The target is a Clan AA aspartic protease from Pedobacter.

Target sequence: MRTSAALKLLNLDDGFHLLVEVFVLGRKHFAVLDTGASRTVFDRTFIAAHLSPATDHEELSATTLFSTAATASATVPLLGIGRLKVTDLPVIVLDLQTVTDTYSQFGFPAIVAVIGGDILTRYRAVINYPKLRLFLETAPSAAGPNG

Starting minibinder: SLEEEESTIYSIPIFLLDAATAALRKLLGDSEEAREFARKAEAARRSLADAGGKMTVAFYDRLSRKVKEDFEEAVRRN

Predicted starting complex, target first:
Amino acid sequence: MRTSAALKLLNLDDGFHLLVEVFVLGRKHFAVLDTGASRTVFDRTFIAAHLSPATDHEELSATTLFSTAATASATVPLLGIGRLKVTDLPVIVLDLQTVTDTYSQFGFPAIVAVIGGDILTRYRAVINYPKLRLFLETAPSAAGPNG
Amino acid sequence: SLEEEESTIYSIPIFLLDAATAALRKLLGDSEEAREFARKAEAARRSLADAGGKMTVAFYDRLSRKVKEDFEEAVRRN
């Protein structure tokens, strides 16, 4: 099965970046699409704020938040792109706030992530510039041929 | 495992440097502060290339902090 997600083409003077709409823990956010990144990356502040959900209204300790913020990697419980749902996605954690800050100078939206080759390869991505859409195959079968 | 972090994210610092350089030129035009920032960004790109494009999260965090500081200083001095 195939799905798609809208892309925004960001004009940066003499270059272009692509933003893709994503859903993280049920809410819409934006991520940069970067075919040059081998792994998907999430923003440290975003991960710290959202990765340890207080399912029973428990307060997160400062130690827990700082431990999460100091971690170089994390697992994202649910990432959505179009109709694709990726559960328990291992990601690298970096501070992307400087990128969001520079984007704000152009009126571009904040980003929470950079979508990299791990997702793009696994789900057989097609980047369609004329349509400004990212196409992905969902739940691929490792099984044999069509029968 | 431990070795896999060094090579998987090298394009992100390039992306950050590109975005910051473009943003500063938009904000300050063709000023001396914007040109100085662009030279610093080019030096950082060369340092990343000399490292073979490999970096750690700690290296990226230091670079991101320096980019933010240099950006803010350029704005303040203009």

All structures here are modeled, and every effect on binding is a computed estimate that no experiment has tested.

Q: What does T8Q+Y10N+L27N+Y60R do to the starting binder?

A: It is predicted to destabilize the complex severely. Originally, Y60 in binder helix 3 lies against target L94 and D95, while T8 in helix 1 meets target S38 and R39. Trading a ring for a charge beside leucine may be costly, but the mutant has no reliable pose in which to separate the replacements.

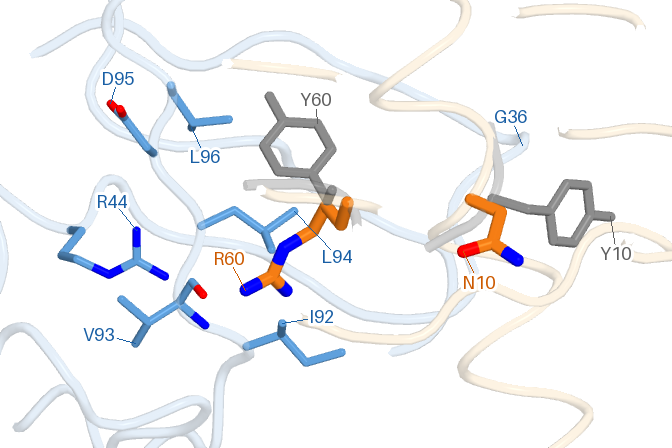
Y60R and Y10N, overlaid on the earlier pose near target G36, L94 and D95, with old side chains gray, new ones orange and target residues blue. Here and below, any dashes link polar atoms that lie close in one sampled model; the text goes by what most predictions agree on, which may be fewer bonds.

Q: How does K68R, in helix 3, fare?

A: It ties with the start in the prediction. Lysine only grazes target T98 and D101, whereas arginine rests on T98 and forms a salt bridge with D101. The closer contact brings no clear gain, and the start remains the running best.

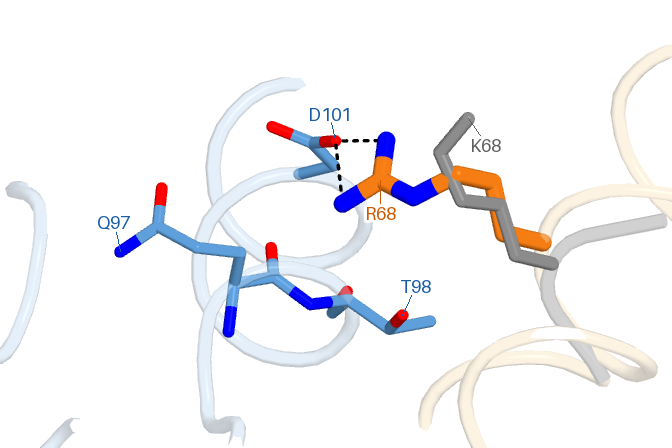
K68R beside target Q97, T98 and D101.

Q: What about L27I in helix 1?

A: Predicted binding is essentially unchanged. Isoleucine settles against target Q105, which leucine hardly reaches. This peripheral spot seems indifferent to the choice between these hydrophobic shapes, and L27 stays.

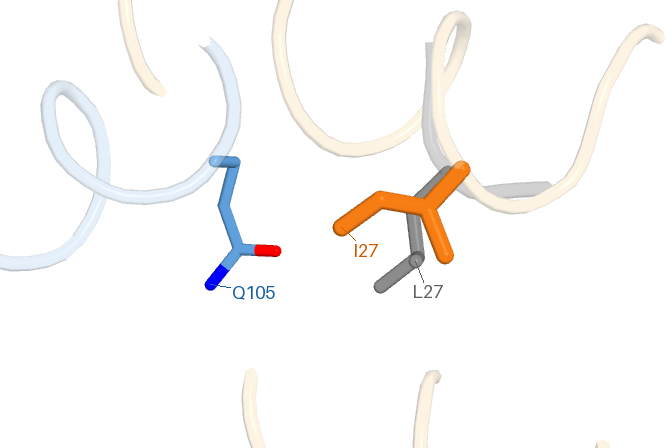
L27I next to target Q105.

Q: What happens with S11T+V57W?

A: The mutant underperforms in silico. In helix 1, S11 hydrogen-bonds to target D34 and the backbone of G36 and A37; threonine keeps only the G36 bond. In helix 3, tryptophan reaches target T71, I92 and L94, while binder I9 loses I92 and L94. Either the missing bonds or crowding by the large ring could be responsible.

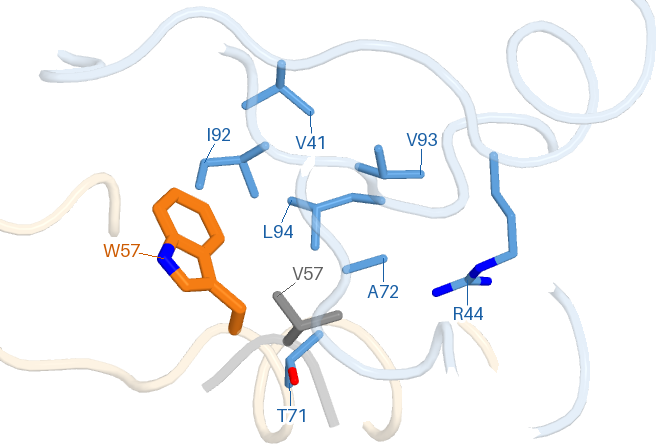
V57W among target T71, A72, I92 and L94.

Q: Does T8E change the picture?

A: It comes out about level with the running best. Glutamate preserves the backbone hydrogen bond to target S38 and adds a salt bridge with target R39. The cost of stripping water from those charges may offset their attraction. The replacement is not kept.

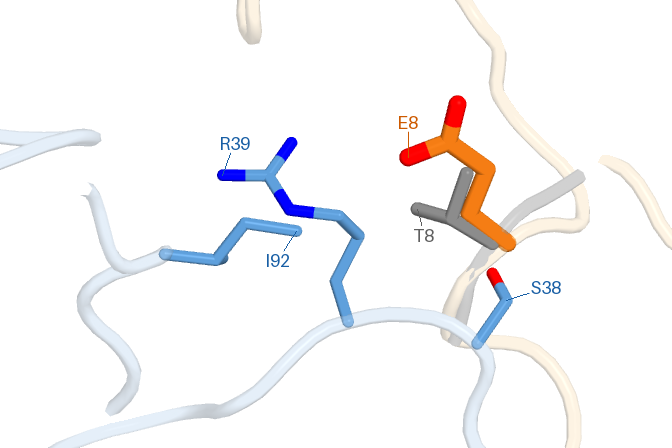
T8E with target S38, R39 and I92.

Q: What is the effect of A20Q, in helix 1?

A: This mutant is predicted to bind worse. Glutamine hydrogen-bonds to target T102, which alanine merely brushes, but binder I12 loses its packing against target L94. The longer side chain may shift the helix, exchanging a useful hydrophobic contact for a less valuable polar one.

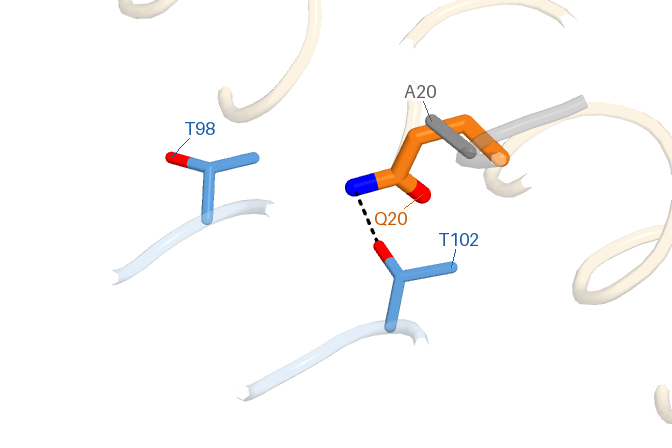
A20Q near target T98 and T102.

Q: How does K26I+V57Y compare?

A: It comes out far behind in the prediction. In the running best, K26 lies along target F106, and V57 fits against target A72 and L94. Isoleucine has less reach than lysine and tyrosine is much bulkier than valine, but the mutant's placement is too uncertain to show which matters.

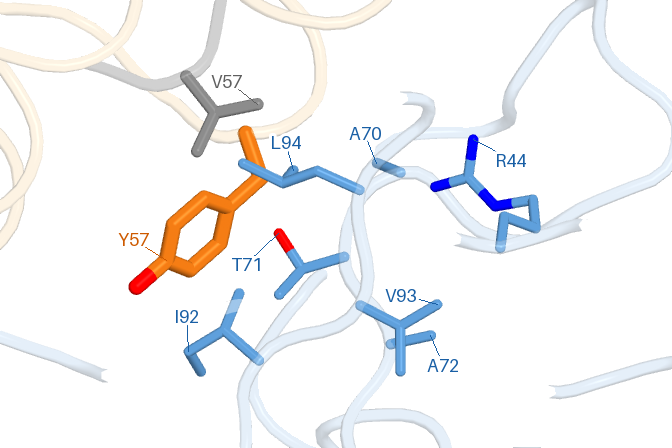
V57Y with target R44, A72 and L94.

Q: And T8V?

A: The prediction hardly moves, so T8 stays. Valine resembles threonine without its hydroxyl. It still touches target S38, though the backbone hydrogen bond there and the contact with target R39 disappear. Together with T8E, this suggests a fairly tolerant position.

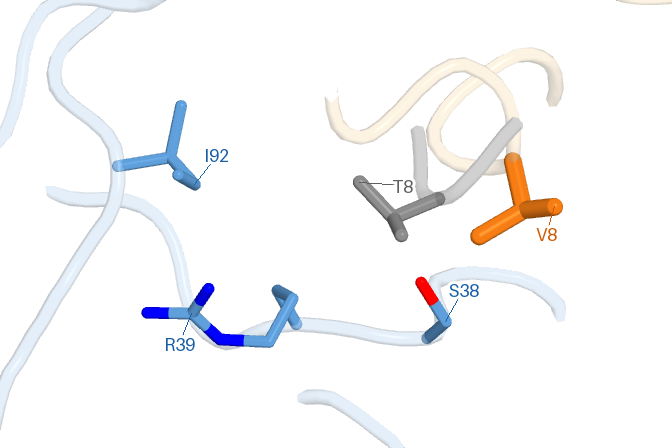
T8V beside target S38, R39 and I92.

Q: What comes of I12V+L16W+A20N+A22P, all in helix 1?

A: The mutant is far inferior by the score and cannot be placed with confidence. Before the change, I12 nestles against target V41, L94 and V114, L16 against target T98 and V99, and A22 against target L12 and F106. Resizing these side chains could spoil the fit, and proline tends to break helices, but no single cause is isolated.

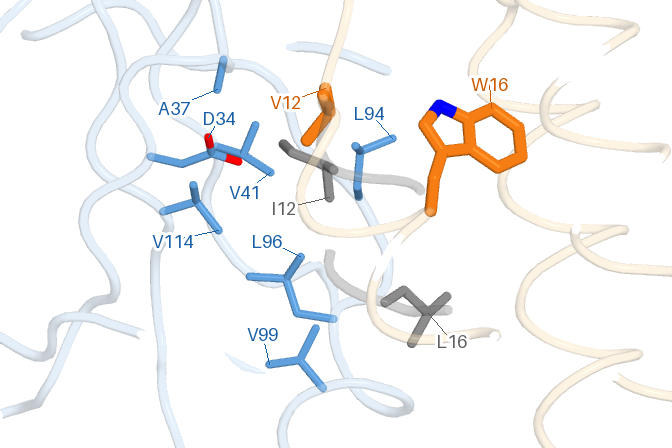
I12V and L16W among target V41, L94, V99 and V114.

Q: Where does F15L+L16F+Y60G+V67E land?

A: Far behind the running best in the prediction, with no trustworthy pose. It removes the F15 ring from target H17, V32, V99 and Y103, and the Y60 ring from target L94. Lost packing is a plausible explanation, and flexible glycine may also weaken helix 3.

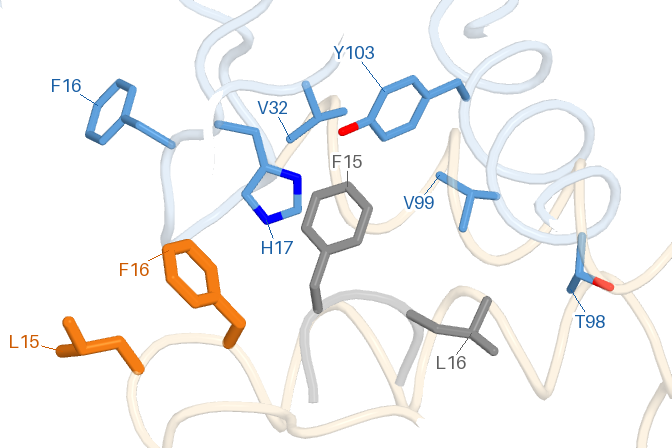
F15L and L16F, overlaid on the earlier pose near target H17, V32, V99 and Y103.

Q: What does F15K do on its own?

A: It is predicted to stabilize the complex and becomes the running best. Lysine keeps the contacts with target H17 and V32, gives up V99 and Y103, and forms a salt bridge with target D34. Its hydrocarbon stem and positive tip appear to suit a partly greasy site containing an acid, even though binder Y60 loses its hydrogen bond to the target D95 backbone.

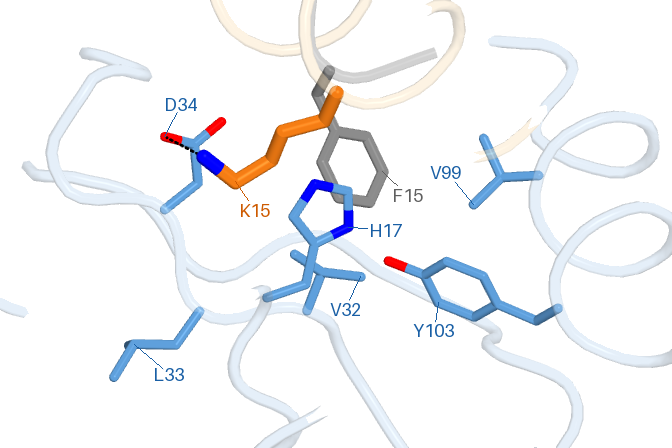
F15K with target H17, V32, D34, V99 and Y103.

Q: What follows from L2E+K15L+A22I+K66F?

A: The mutant is predicted to bind much worse. Leucine at binder position 15 touches target H17 and V99 but cannot pair with D34. Binder I22 adds contact with target D14, while positions 2 and 66 have no lasting target contact before or after. The lost salt bridge is the likeliest explanation, although the other replacements may contribute.

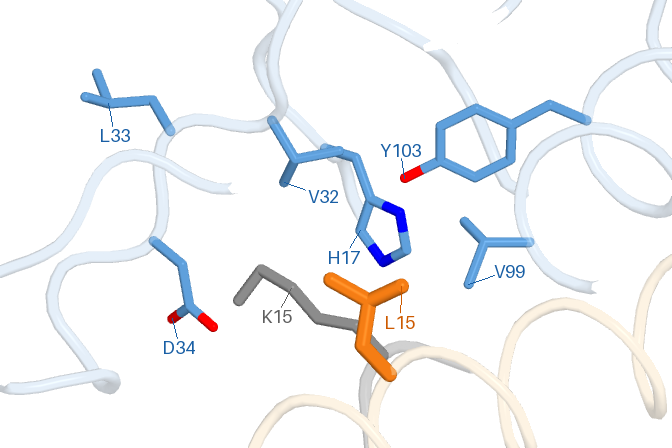
K15L near target H17, D34 and V99.

Q: How about E5M+S7E, near the start of helix 1?

A: This pair outperforms the running best in silico and is carried forward. Methionine packs against target I92, which the old glutamate scarcely reached. Binder E7 also meets I92 and forms a salt bridge with target R39, where serine had no steady partner. Binder I9 lets go of I92. Both replacements make chemical sense, but their shares of the gain are unknown.

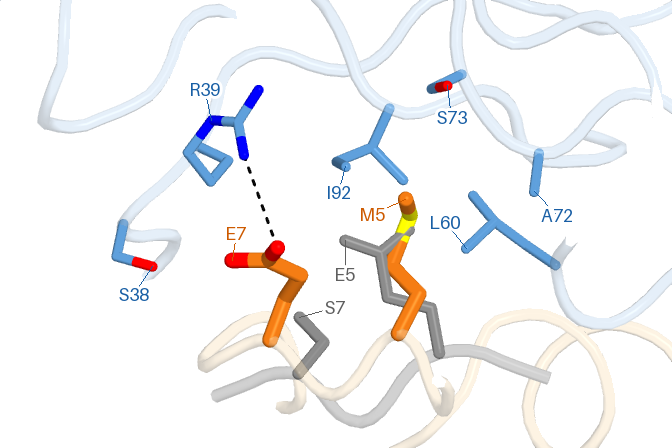
E5M and S7E beside target S38, R39 and I92.

Q: What does A20L+A23Q+V57F+A58I bring?

A: A large predicted destabilization. Every replacement adds bulk, including where binder A23 meets target Q105 and F106 and where binder V57 meets target A72 and L94. The helices may no longer sit close enough, though without a dependable pose that remains an inference.

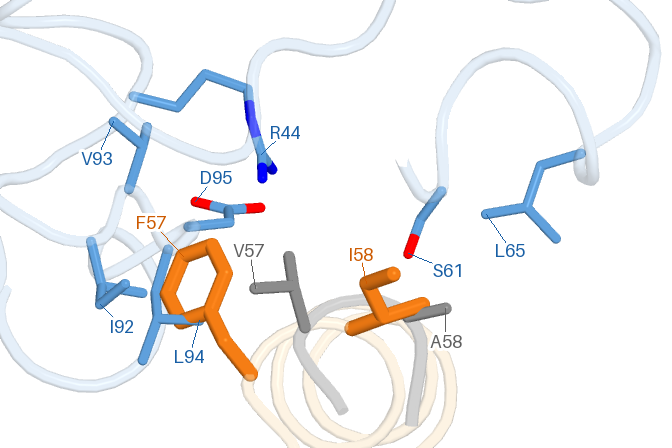
V57F and A58I, overlaid on the earlier pose near target R44, I92 and L94.

Q: Does E72D, in helix 3, matter?

A: It is about equal by the score and is not adopted. Neither acid makes sustained contact with the target. Contacts appear elsewhere, including a salt bridge from binder K68 to target D101, but yield no evident advantage.

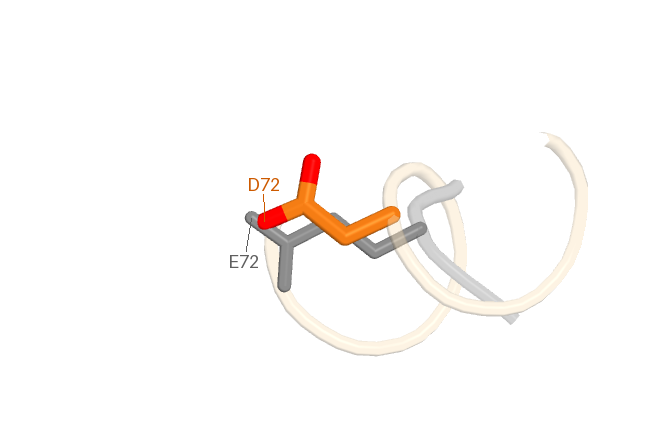
E72D, with no target residue close enough to draw.

Q: What is the result of A23Q+V57E?

A: The mutant underperforms badly in silico, and its binding position is unresolved. Glutamate puts a charge where valine met hydrophobic target A72 and L94, while glutamine needs more room than alanine beside target Q105 and F106. Either could disrupt the fit.

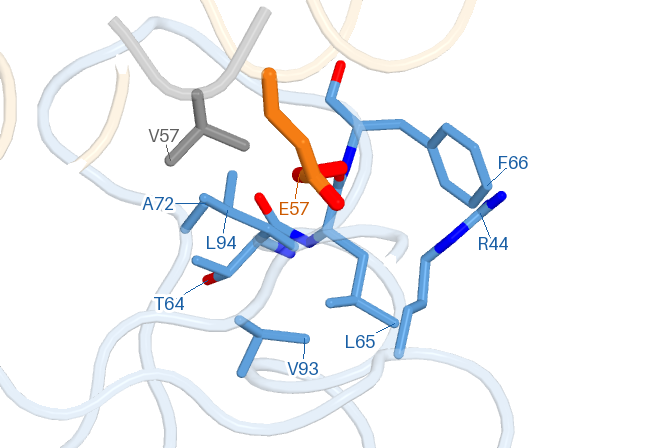
V57E with target R44, A72 and L94.

Q: How does P13A+D18E+Y60F+K68R perform?

A: It comes out far ahead in the prediction and becomes the running best. The longer E18 hydrogen-bonds to target H17, which aspartate only skimmed. F60 stays on target L94 but loses tyrosine's bond to the D95 backbone, and R68 engages target T98 and D101. Binder S11 gives up its bonds to the target backbone.

Binder position 13 has no steady target contact either way, yet removing proline could make helix 1 more regular. K68R alone was neutral earlier, which points toward the other replacements or the combination, without singling one out.

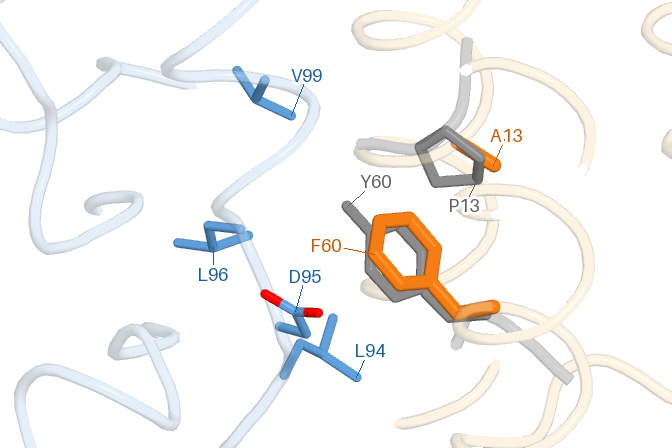
Y60F and P13A with target L94, D95, L96 and V99.

Q: What happens with T8Q+S11V+A23Y+S64Q?

A: Predicted binding is much worse. Binder Q8, Y23 and Q64 make hydrogen bonds to target S38, Q105 and T98, respectively, but V11 cannot preserve serine's bond to target D34, and binder A22 loses target F106. The D34 bond also vanished in the S11T mutant, suggesting that it matters, although neither mutant tests it alone.

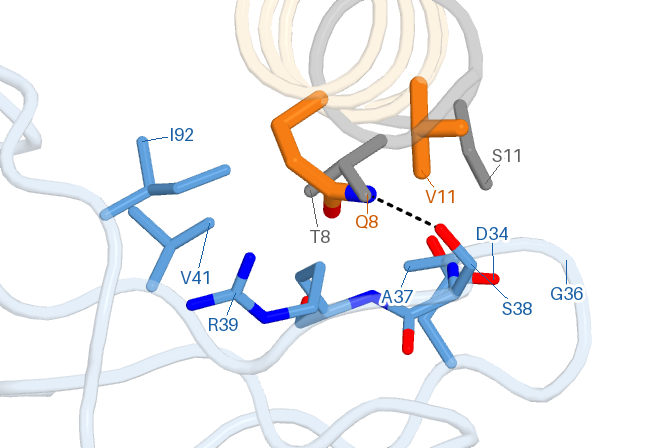
T8Q and S11V near target D34, A37, S38 and R39.

Q: What about E4D+V57L?

A: It draws level in silico, leaving the running best unchanged. The shorter acid in helix 1 keeps target S38 but loses R39, while leucine covers target A72 and L94 as valine does. Binder position 57 appears to accept a slightly larger aliphatic side chain.

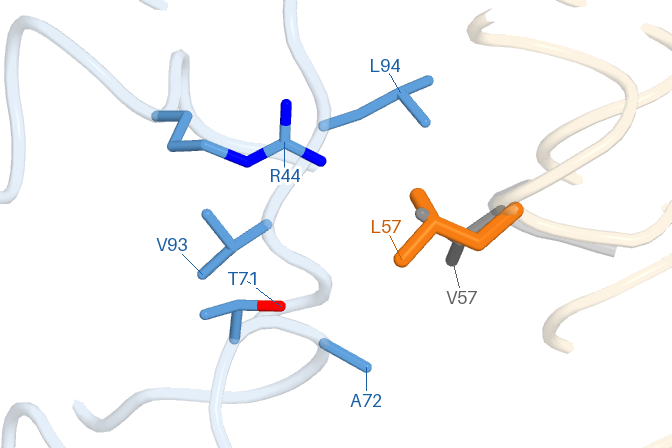
V57L beside target R44, A72 and L94.

The best design overall carries E5M+S7E+P13A+F15K+D18E+Y60F+K68R. It has a confidently modeled interface and is predicted to bind far better than the start.

Final sequence: SLEEMEETIYSIAIKLLEAATAALRKLLGDSEEAREFARKAEAARRSLADAGGKMTVAFFDRLSRKVREDFEEAVRRN

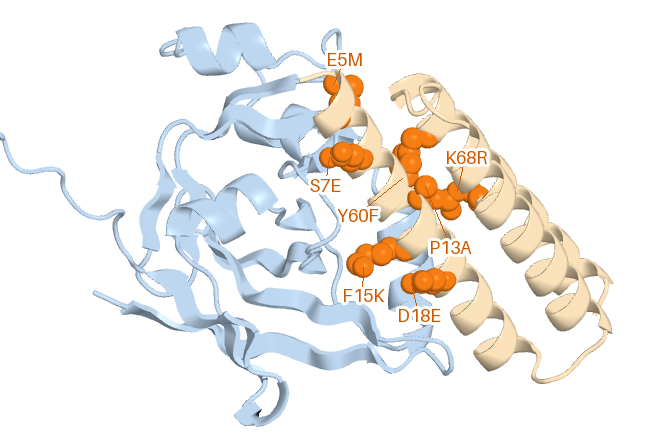
The whole final complex, with the target pale blue, the binder pale orange and side chains that differ from the start as orange spheres.

The predictions favor a binder that offers target D34 polar partners amid hydrophobic packing. Lysine at binder position 15 has the clearest support, since it helps as a lone replacement. Serine at 11 supplies a hydrogen bond to the same acid. Around them, binder M5, I9, I12 and L16 cover target I92, L94, V41, V114 and V99, while alanines at binder positions 19, 22 and 23 fit against the region around target Y103 and F106.

In helix 3, the favored arrangement puts valine or leucine at 57 and an aromatic ring at 60 against target L94, with binder D61 and R68 pairing with target R44 and D101. The best model also has a proline-free helix 1 and binder E18 reaching target H17, though these are supported only as part of a group.

The predictions argue against glutamine at binder position 20. Less directly, because the evidence comes from combined replacements, they disfavor losing the contacts with target D34, enlarging binder A22 or A23, and placing an aromatic or acidic residue at binder position 57. An extra hydrogen bond or salt bridge at the edge often brings no predicted gain, so each new contact should be weighed against what it displaces.